# Mutating a nanobody against an NlpE N-terminal domain

Target, an NlpE N-terminal domain-containing protein from Bacteroidota: MKAFFTILILISSMTVFSQVDKSAGDYLRTLKTDNGDLIEYKLTLNEDGTFIFHSYSNIKQAVPPETNTYGKGKWTVENNVISFFADKQKDIDKKNTLDFTNSKARFITKNPRNKTDQIIKTRLQFLQSDIFWMARIEMFKI

Starting binder, a nanobody (VHH): QVQLVESGGGLVQVGGSLRLSCVVSGSFSGFYLEGWYRQAPGKRREMVADIRSDGTTYYAGSVKGRFTISRDNAKKTSYLQMNNVKPEDTGVYYCRLLTNDEYWGQGTQVTVSS

In silico complex, binder last:
Amino acid sequence: MKAFFTILILISSMTVFSQVDKSAGDYLRTLKTDNGDLIEYKLTLNEDGTFIFHSYSNIKQAVPPETNTYGKGKWTVENNVISFFADKQKDIDKKNTLDFTNSKARFITKNPRNKTDQIIKTRLQFLQSDIFWMARIEMFKI
Amino acid sequence: QVQLVESGGGLVQVGGSLRLSCVVSGSFSGFYLEGWYRQAPGKRREMVADIRSDGTTYYAGSVKGRFTISRDNAKKTSYLQMNNVKPEDTGVYYCRLLTNDEYWGQGTQVTVSS
């Protein structure tokens, strides 16, 4: 019985590492307008369970033209759903103003067993967020 | 599917105030930028103000300090408060929404009289 529980714990830990390994990385959404403005969202999911979000914009006719906004915290993954958390004391400050707590995103990638020619880009699809504008935003792994 | 409807344009005296509204309808769930552009006769359309989805605002130098952009998320409406208007503010004002696509309103005329 003890050896059987030890094997189950090891198998469960290996499954968690596999989902983290597949999901971790840099995700990007870049938009360029016809007049040359640039909006760029970058989300980094670190293997240690931390994340960094960066929004960059260059609105050429604005004063100032460039703006940066940040968020950070922790992430977990279960059944290809990523959950975000930000500690209000540690993760929210003058630089990191975005609170991603209660945000969830589906990790989408091509299933290796899908033998069709269907193109499925590896991405995050936001399902919910208290940051109302993140809902249904997609970001693509780079 | 996404539609933008501007209102609030009209005639305003130099030094006066005017408030423009842009109501966004249709099915969308998020945006990167919502804003206001203007076009004077014989000129290219120019940026006036943008508001990023996180509330960050951007202004053209010619309007900074005089105009204020804001958004009511519940009403899906942006506002451009134009104060201390000048003759060079005359033009057609367009709202723009940048989501996964770029959407434009049909425009509202603002005329500043001396």
């Amino acid at each position: 019985m003890k050896a059987f529980f030890t094997i189950l714990i090891l198998i469960s830990s290996m499954t968690v590492f596999s989902q983290v390994d597949k999901s971790a990385g840099d995700y990007l959404r870049t938009l360029k307008t016809d007049n040359g403005d640039l909006i760029e969202y970058k989300l980094t999911l670190n293997e240690d369970g931390t994340f960094i979000f960066h929004s960059y914009s260059n609105i050429k006719q604005a004063v100032p033209p460039e703006t940066n906004t940040y968020g950070k915290g922790k992430w977990t993954v279960e059944n290809n759903v990523i959950s975000f958390f930000a500690d209000k004391q540690k993760d929210i400050d003058k630089k990191n103003t975005l609170d991603f707590t209660n945000s969830k995103a589906r990790f989408i990638t091509k299933n290796p067993r899908n033998k069709t020619d269907q193109i499925i880009k590896t991405r995050l699809q936001f399902l919910q967020s208290d940051i109302f504008w993140m809902a249904r935003i997609e970001m693509f792994k780079i | 599917q996404v539609q933008l409807v501007e209102s609030g344009g009209g005639l305003v005296q130099v030094g006066g105030s005017l408030r423009l509204s842009c109501v966004v309808s249709g099915s969308f769930s998020g945006f990167y930028l919502e804003g206001w552009y203007r076009q004077a006769p014989g000129k290219r359309r120019e940026m006036v103000a943008d508001i990023r989805s996180d509330g960050t605002t951007y202004y053209a130098g010619s309007v900074k300090g005089r105009f204020t952009i804001s958004r009511d998320n519940a009403k899906k409406t942006s506002y451009l408060q134009m104060n201390n208007v000048k003759p060079e503010d005359t033009g057609v004002y367009y709202c723009r929404l940048l989501t996964n696509d770029e959407y434009w309103g049909q425009g509202t005329q603002v005329t500043v009289s001396s």

The site on the target combined strand residues, including L31, I39, Y41, S57 and I137, with loops carrying I59 to P65 and F132 to A135. The binder's CDR1 lay against hydrophobic side chains there, CDR2 reached from W133 to the V63 loop, and CDR3 sat near R29 to D34. Numbering is sequential along each chain and follows no antibody scheme. Mutations always refer to the binder.

Every structure and every gain, loss or tie described here was computed, not measured. The starting binder served as the first running best.

## Design 1: S29H/Y32F

Binder S29 rested against target R136, and binder Y32 lay among target L31, I39, Y41 and I137. Predicted affinity decreased, and the complex could not be modelled reliably. Histidine may have crowded the arginine, or the tyrosine hydroxyl may have mattered; the pair did not separate these possibilities.

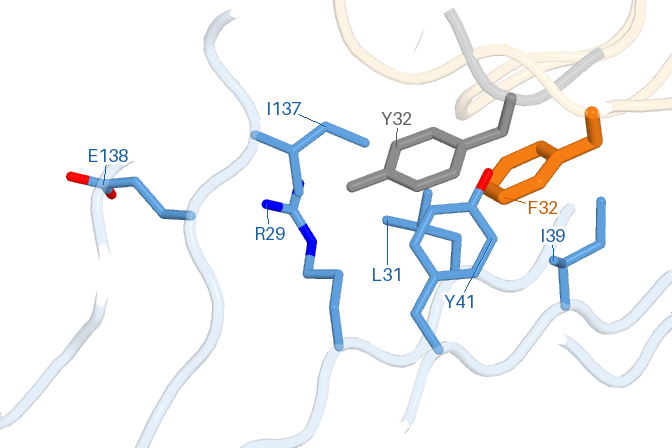
Y32F near target L31, I39, Y41 and I137, with the old side chain gray, the new one orange and target residues blue. These views use one predicted model apiece and draw its polar contacts as dashes; the text follows the consensus of the predictions, so the two can differ.

## Design 2: F31Y/L98V

Binder F31 contacted target F132, while binder L98 leaned on target L31 and T33. The pair lowered predicted affinity and left the binding geometry uncertain. Adding a hydroxyl to the ring or shortening the leucine could each have weakened a nonpolar contact.

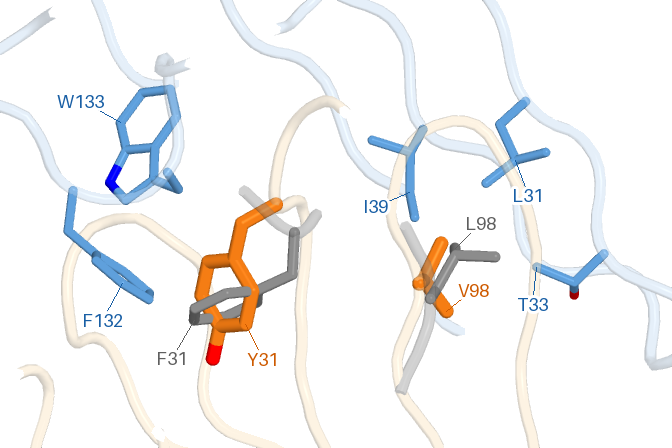
F31Y/L98V with target L31, T33, I39, F132 and W133.

## Design 3: S29A/Y32S

These mutations shrank the binder's serine beside target R136 and its tyrosine among target L31, I39, Y41 and I137. Predicted affinity fell, with no dependable placement of the binder. Serine probably left much of the ring's space unfilled, although S29A may have contributed.

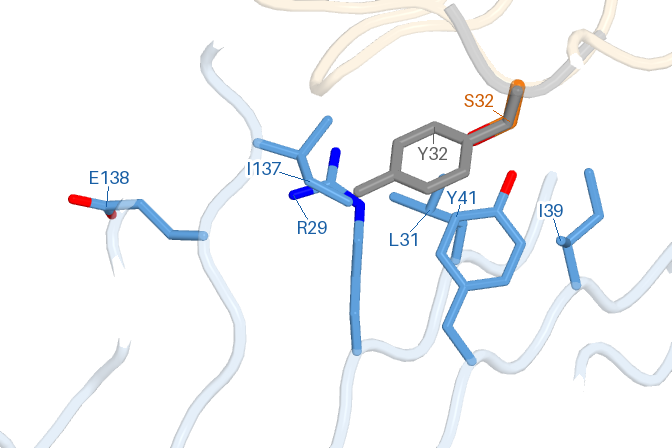
Y32S with target R29, L31, I39, Y41 and I137.

## Design 4: F31M/N100Y

Binder F31 had met target F132, and binder N100 had hydrogen-bonded to target R29. The result was a decrease in predicted affinity and an unresolved binding mode. Plausibly, flexible methionine replaced the ring poorly, or tyrosine was too long to reproduce the asparagine's bond.

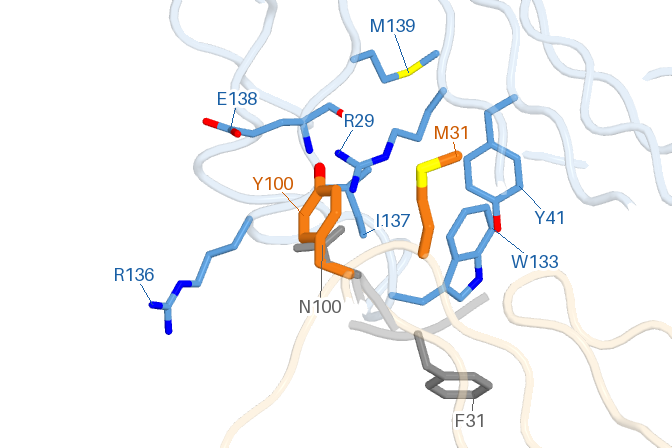
F31M/N100Y laid onto the earlier design's pose, with target R29, Y41, W133 and R136.

## Design 5: G30V/R52T

Binder G30 only grazed target W133 and A135, whereas binder R52 hydrogen-bonded to target S55, S57 and T69. Predicted affinity decreased. No trustworthy complex emerged, so contacts could not explain the loss. The short, branched replacements may have offered too little new packing in exchange for the arginine's bonds.

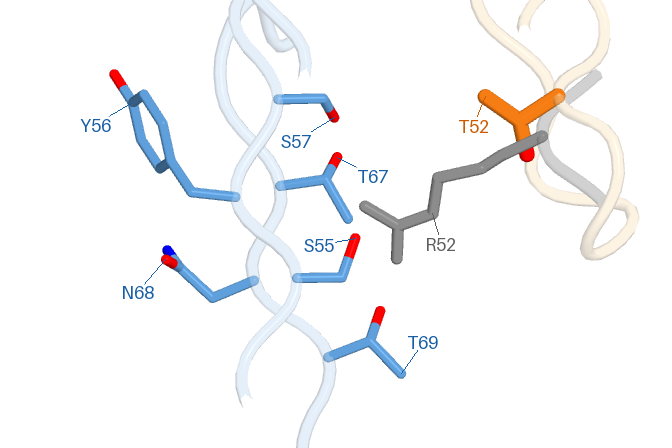
R52T with target S55, S57, T67 and T69.

## Design 6: F31L/Y32M

Both CDR1 rings were replaced, one facing target F132 and the other target L31, I39, Y41 and I137. Predicted affinity dropped, and the binder's position became unclear. The replacements were still hydrophobic, suggesting that flat aromatic shape mattered at one or both positions.

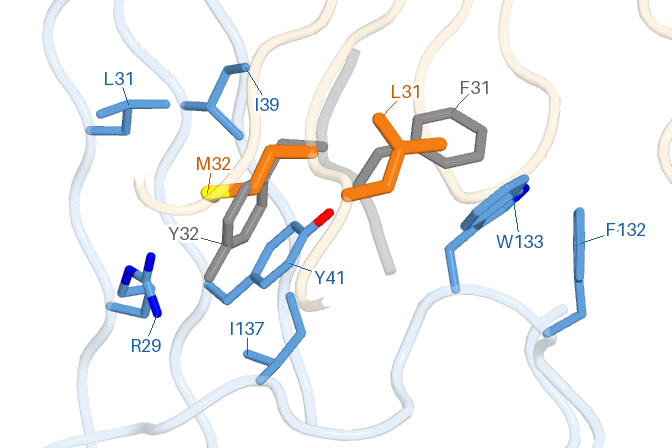
F31L/Y32M with target L31, I39, Y41, F132 and I137.

## Design 7: Y58N/L98G

Binder Y58 hydrogen-bonded to target S57 and nestled against I59, A62 and T67; binder L98 covered target L31 and T33. This design decreased predicted affinity and yielded no convincing arrangement of the chains. Both mutations removed nonpolar surface, a likely cost in two separate parts of the interface.

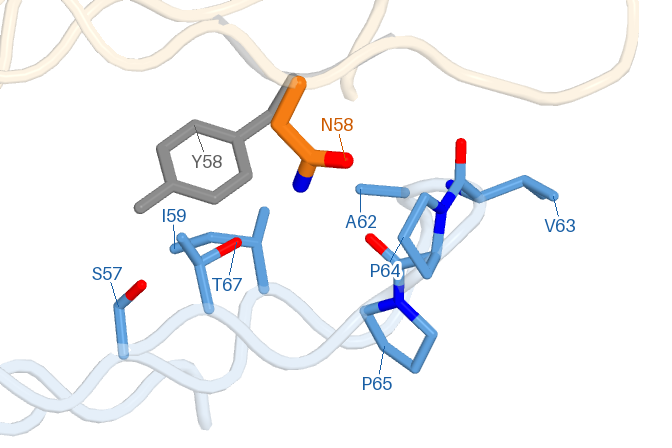
Y58N laid onto the earlier design's pose, with target S57, I59, A62 and T67.

## Design 8: S29T/D50Q

Binder S29 adjoined target R136, and binder D50 in CDR2 brushed target I59. Predicted affinity went down. With the modelled complex uncertain, neither threonine's extra methyl group nor the loss of the aspartate's charge could be singled out.

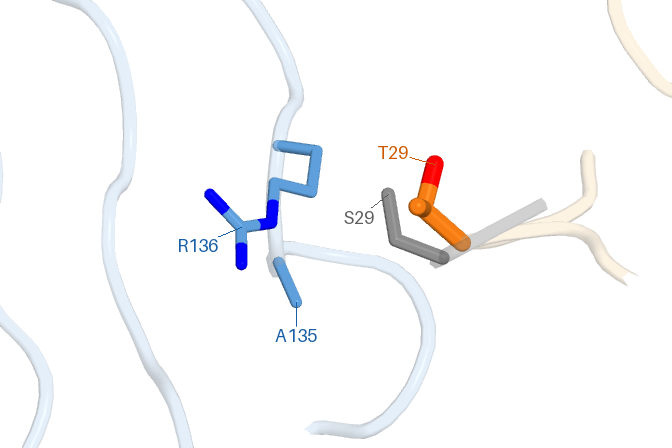
S29T with target A135 and R136.

## Design 9: S29T/D50Y

The same threonine beside target R136 was paired with a tyrosine in place of the binder aspartate that skimmed target I59. Predicted affinity again decreased, without a well-defined complex. The shared S29T could account for both results, but so could a preference for aspartate at binder position 50.

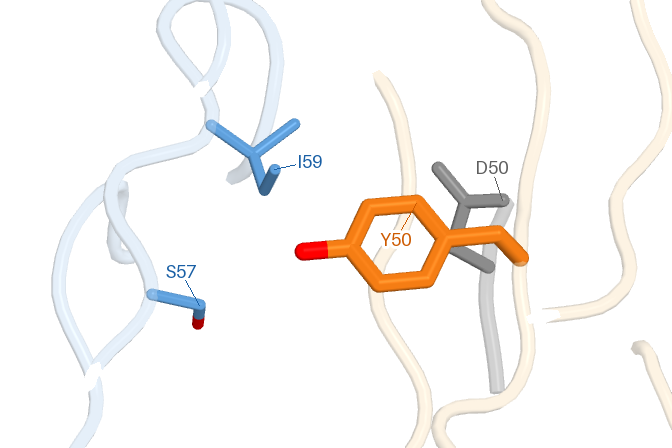
D50Y with target S57 and I59.

## Design 10: L98M/T99F

In CDR3, binder L98 lay against target L31 and T33, and binder T99 made marginal contact with target L31. Predicted affinity was essentially unchanged, so the running best stayed.

The binder shifted: M98 met target L31 and I39, while F99 only skimmed target A135. Binder R96 gained a salt bridge to target D37, binder S53 a hydrogen bond to target W133, and binder Y58 traded target I59 for P64. However, binder R52 lost its bond to target T69, and binder Y59 its backbone bond to target V63. Gains and losses apparently balanced.

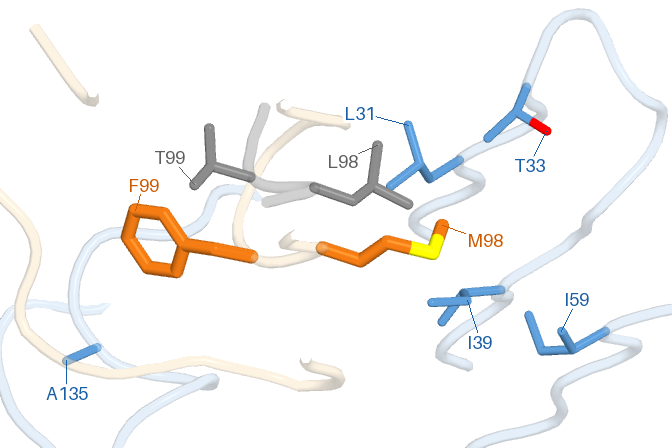
L98M/T99F with target L31, T33, I39 and A135.

## Design 11: G30F/Y59I

Binder G30 sat at the edge of target W133 and A135, and binder Y59 formed a backbone-to-backbone hydrogen bond with target V63. A decrease in predicted affinity followed, with no secure placement. Isoleucine retains those backbone atoms but might have altered their presentation; alternatively, the phenylalanine ring may have fitted poorly.

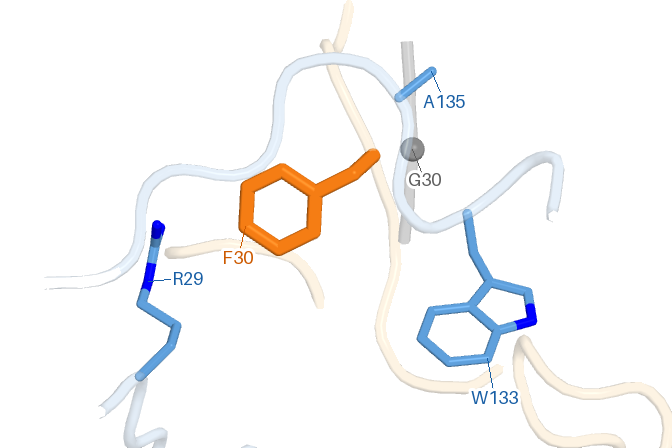
G30F with target R29, W133 and A135.

## Design 12: Y58D/Y59L

These adjacent binder tyrosines engaged the target differently: Y58 contacted target S57, I59, A62 and T67, and Y59 bonded through its backbone to target V63. Predicted affinity decreased sharply, and no reliable complex was found. Aspartate would place a charge against a partly nonpolar surface, a plausible penalty that Y59L may have compounded.

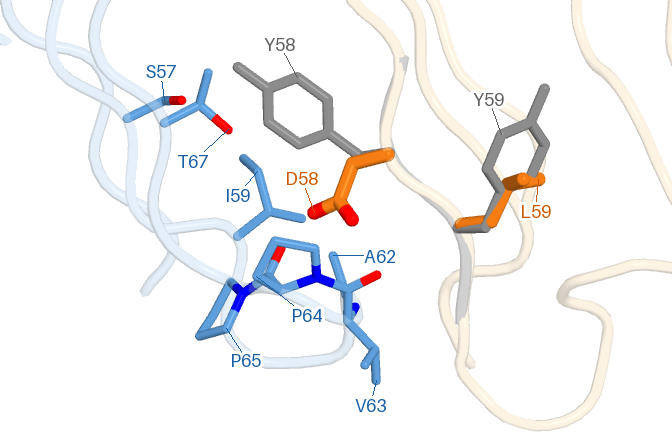
Y58D/Y59L laid onto the earlier design's pose, with target S57, I59, A62, V63 and T67.

## Design 13: Y59M/L98R

Binder Y59 supplied the backbone link to target V63, and binder L98 rested on target L31 and T33. The decrease in predicted affinity was large, and the binder's orientation was left in doubt. Arginine's charge probably suited target L31 poorly, though Y59M was not tested alone.

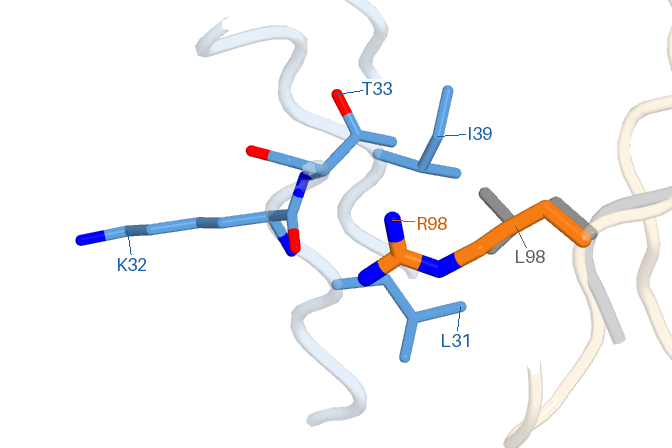
L98R laid onto the earlier design's pose, with target L31, K32, T33 and I39.

## Design 14: R52L/S53N

Binder R52 hydrogen-bonded to target S55, S57 and T69. Binder S53 bonded to target Y41 and also met target W133, through packing and a backbone hydrogen bond. Predicted affinity increased greatly, and this design became the running best.

Binder L52 made only light contact with target I39 and S57, while binder N53 kept the bond to target Y41 and the packing against W133. These contacts alone did not explain the gain. Leucine may have avoided the cost of burying a charge while offering more nonpolar surface than the threonine of design 5, or asparagine may have fitted better.

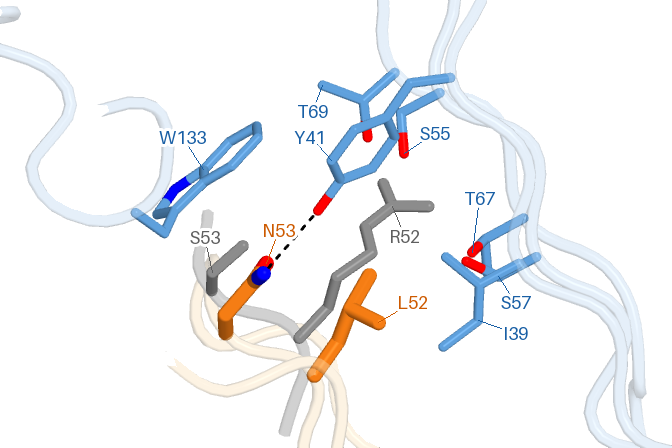
R52L/S53N with target I39, Y41, S55, S57, T69 and W133.

## Design 15: G30I/E34V

In the running best, which carried R52L/S53N, neither G30 nor E34 of CDR1 touched the target consistently. Mutating them produced a large increase in predicted affinity and a new running best.

Binder I30 settled against target R136 and I137, while binder V34 still had no stable partner. Binder F28 gained a backbone hydrogen bond to target R136, and binder L52 and Y58 gained packing against target I39 and P65, respectively. Binder Y32, L33 and Y58 lost packing against target I39, I59 and T67, respectively.

Isoleucine may have filled space that valine underfilled and phenylalanine fitted badly, but those earlier designs carried different accompanying mutations. E34V could also have helped indirectly by removing a charge within the binder.

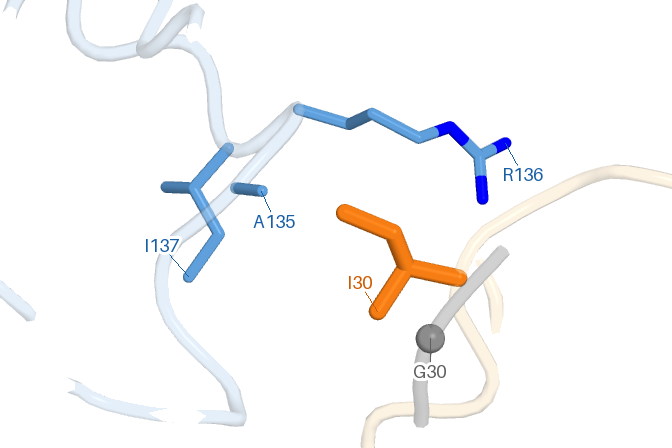
G30I with target A135, R136 and I137.

## The resulting binder

The overall best was design 15, carrying G30I/E34V/R52L/S53N. Its predicted affinity was far above that of the start, and its interface was modelled with confidence.

Final sequence: QVQLVESGGGLVQVGGSLRLSCVVSGSFSIFYLVGWYRQAPGKRREMVADILNDGTTYYAGSVKGRFTISRDNAKKTSYLQMNNVKPEDTGVYYCRLLTNDEYWGQGTQVTVSS

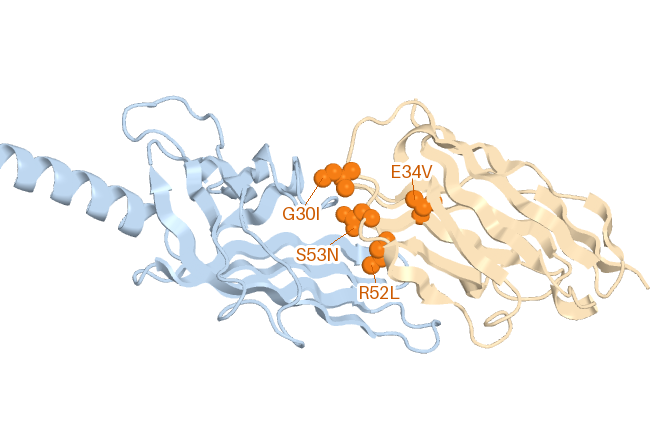
The final complex, with the target pale blue, the binder pale orange and side chains that differ from the start shown as orange spheres.

## What this target wants from a binder

The predictions favored hydrophobic coverage of the target's strands: isoleucine at binder position 30 against target R136 and I137, tyrosine at 32 against target L31, Y41 and I137, and leucines at 33 and 52 against target I39. Binder position 98 suited leucine and tolerated methionine alongside T99F. Keeping binder Y58 and Y59 was favored along the target's I59 to P65 loop, where binder M47 and K64 also made contact.

Polar groups accompanied this packing in the final model. Binder N53 bonded to target Y41, binder Y32 and N100 to target R29, and binder R96 formed a salt bridge with target D37. Binder D50 and E102 remained near like charges on target D37 and D34, and the benefit of relieving those clashes was not established.

The predictions disfavored designs that replaced the binder's aromatic residues at 31, 32, 58 or 59, changed S29, or put a small or charged side chain at 98. Because every mutation came in a pair, these preferences apply most firmly to the combinations tried.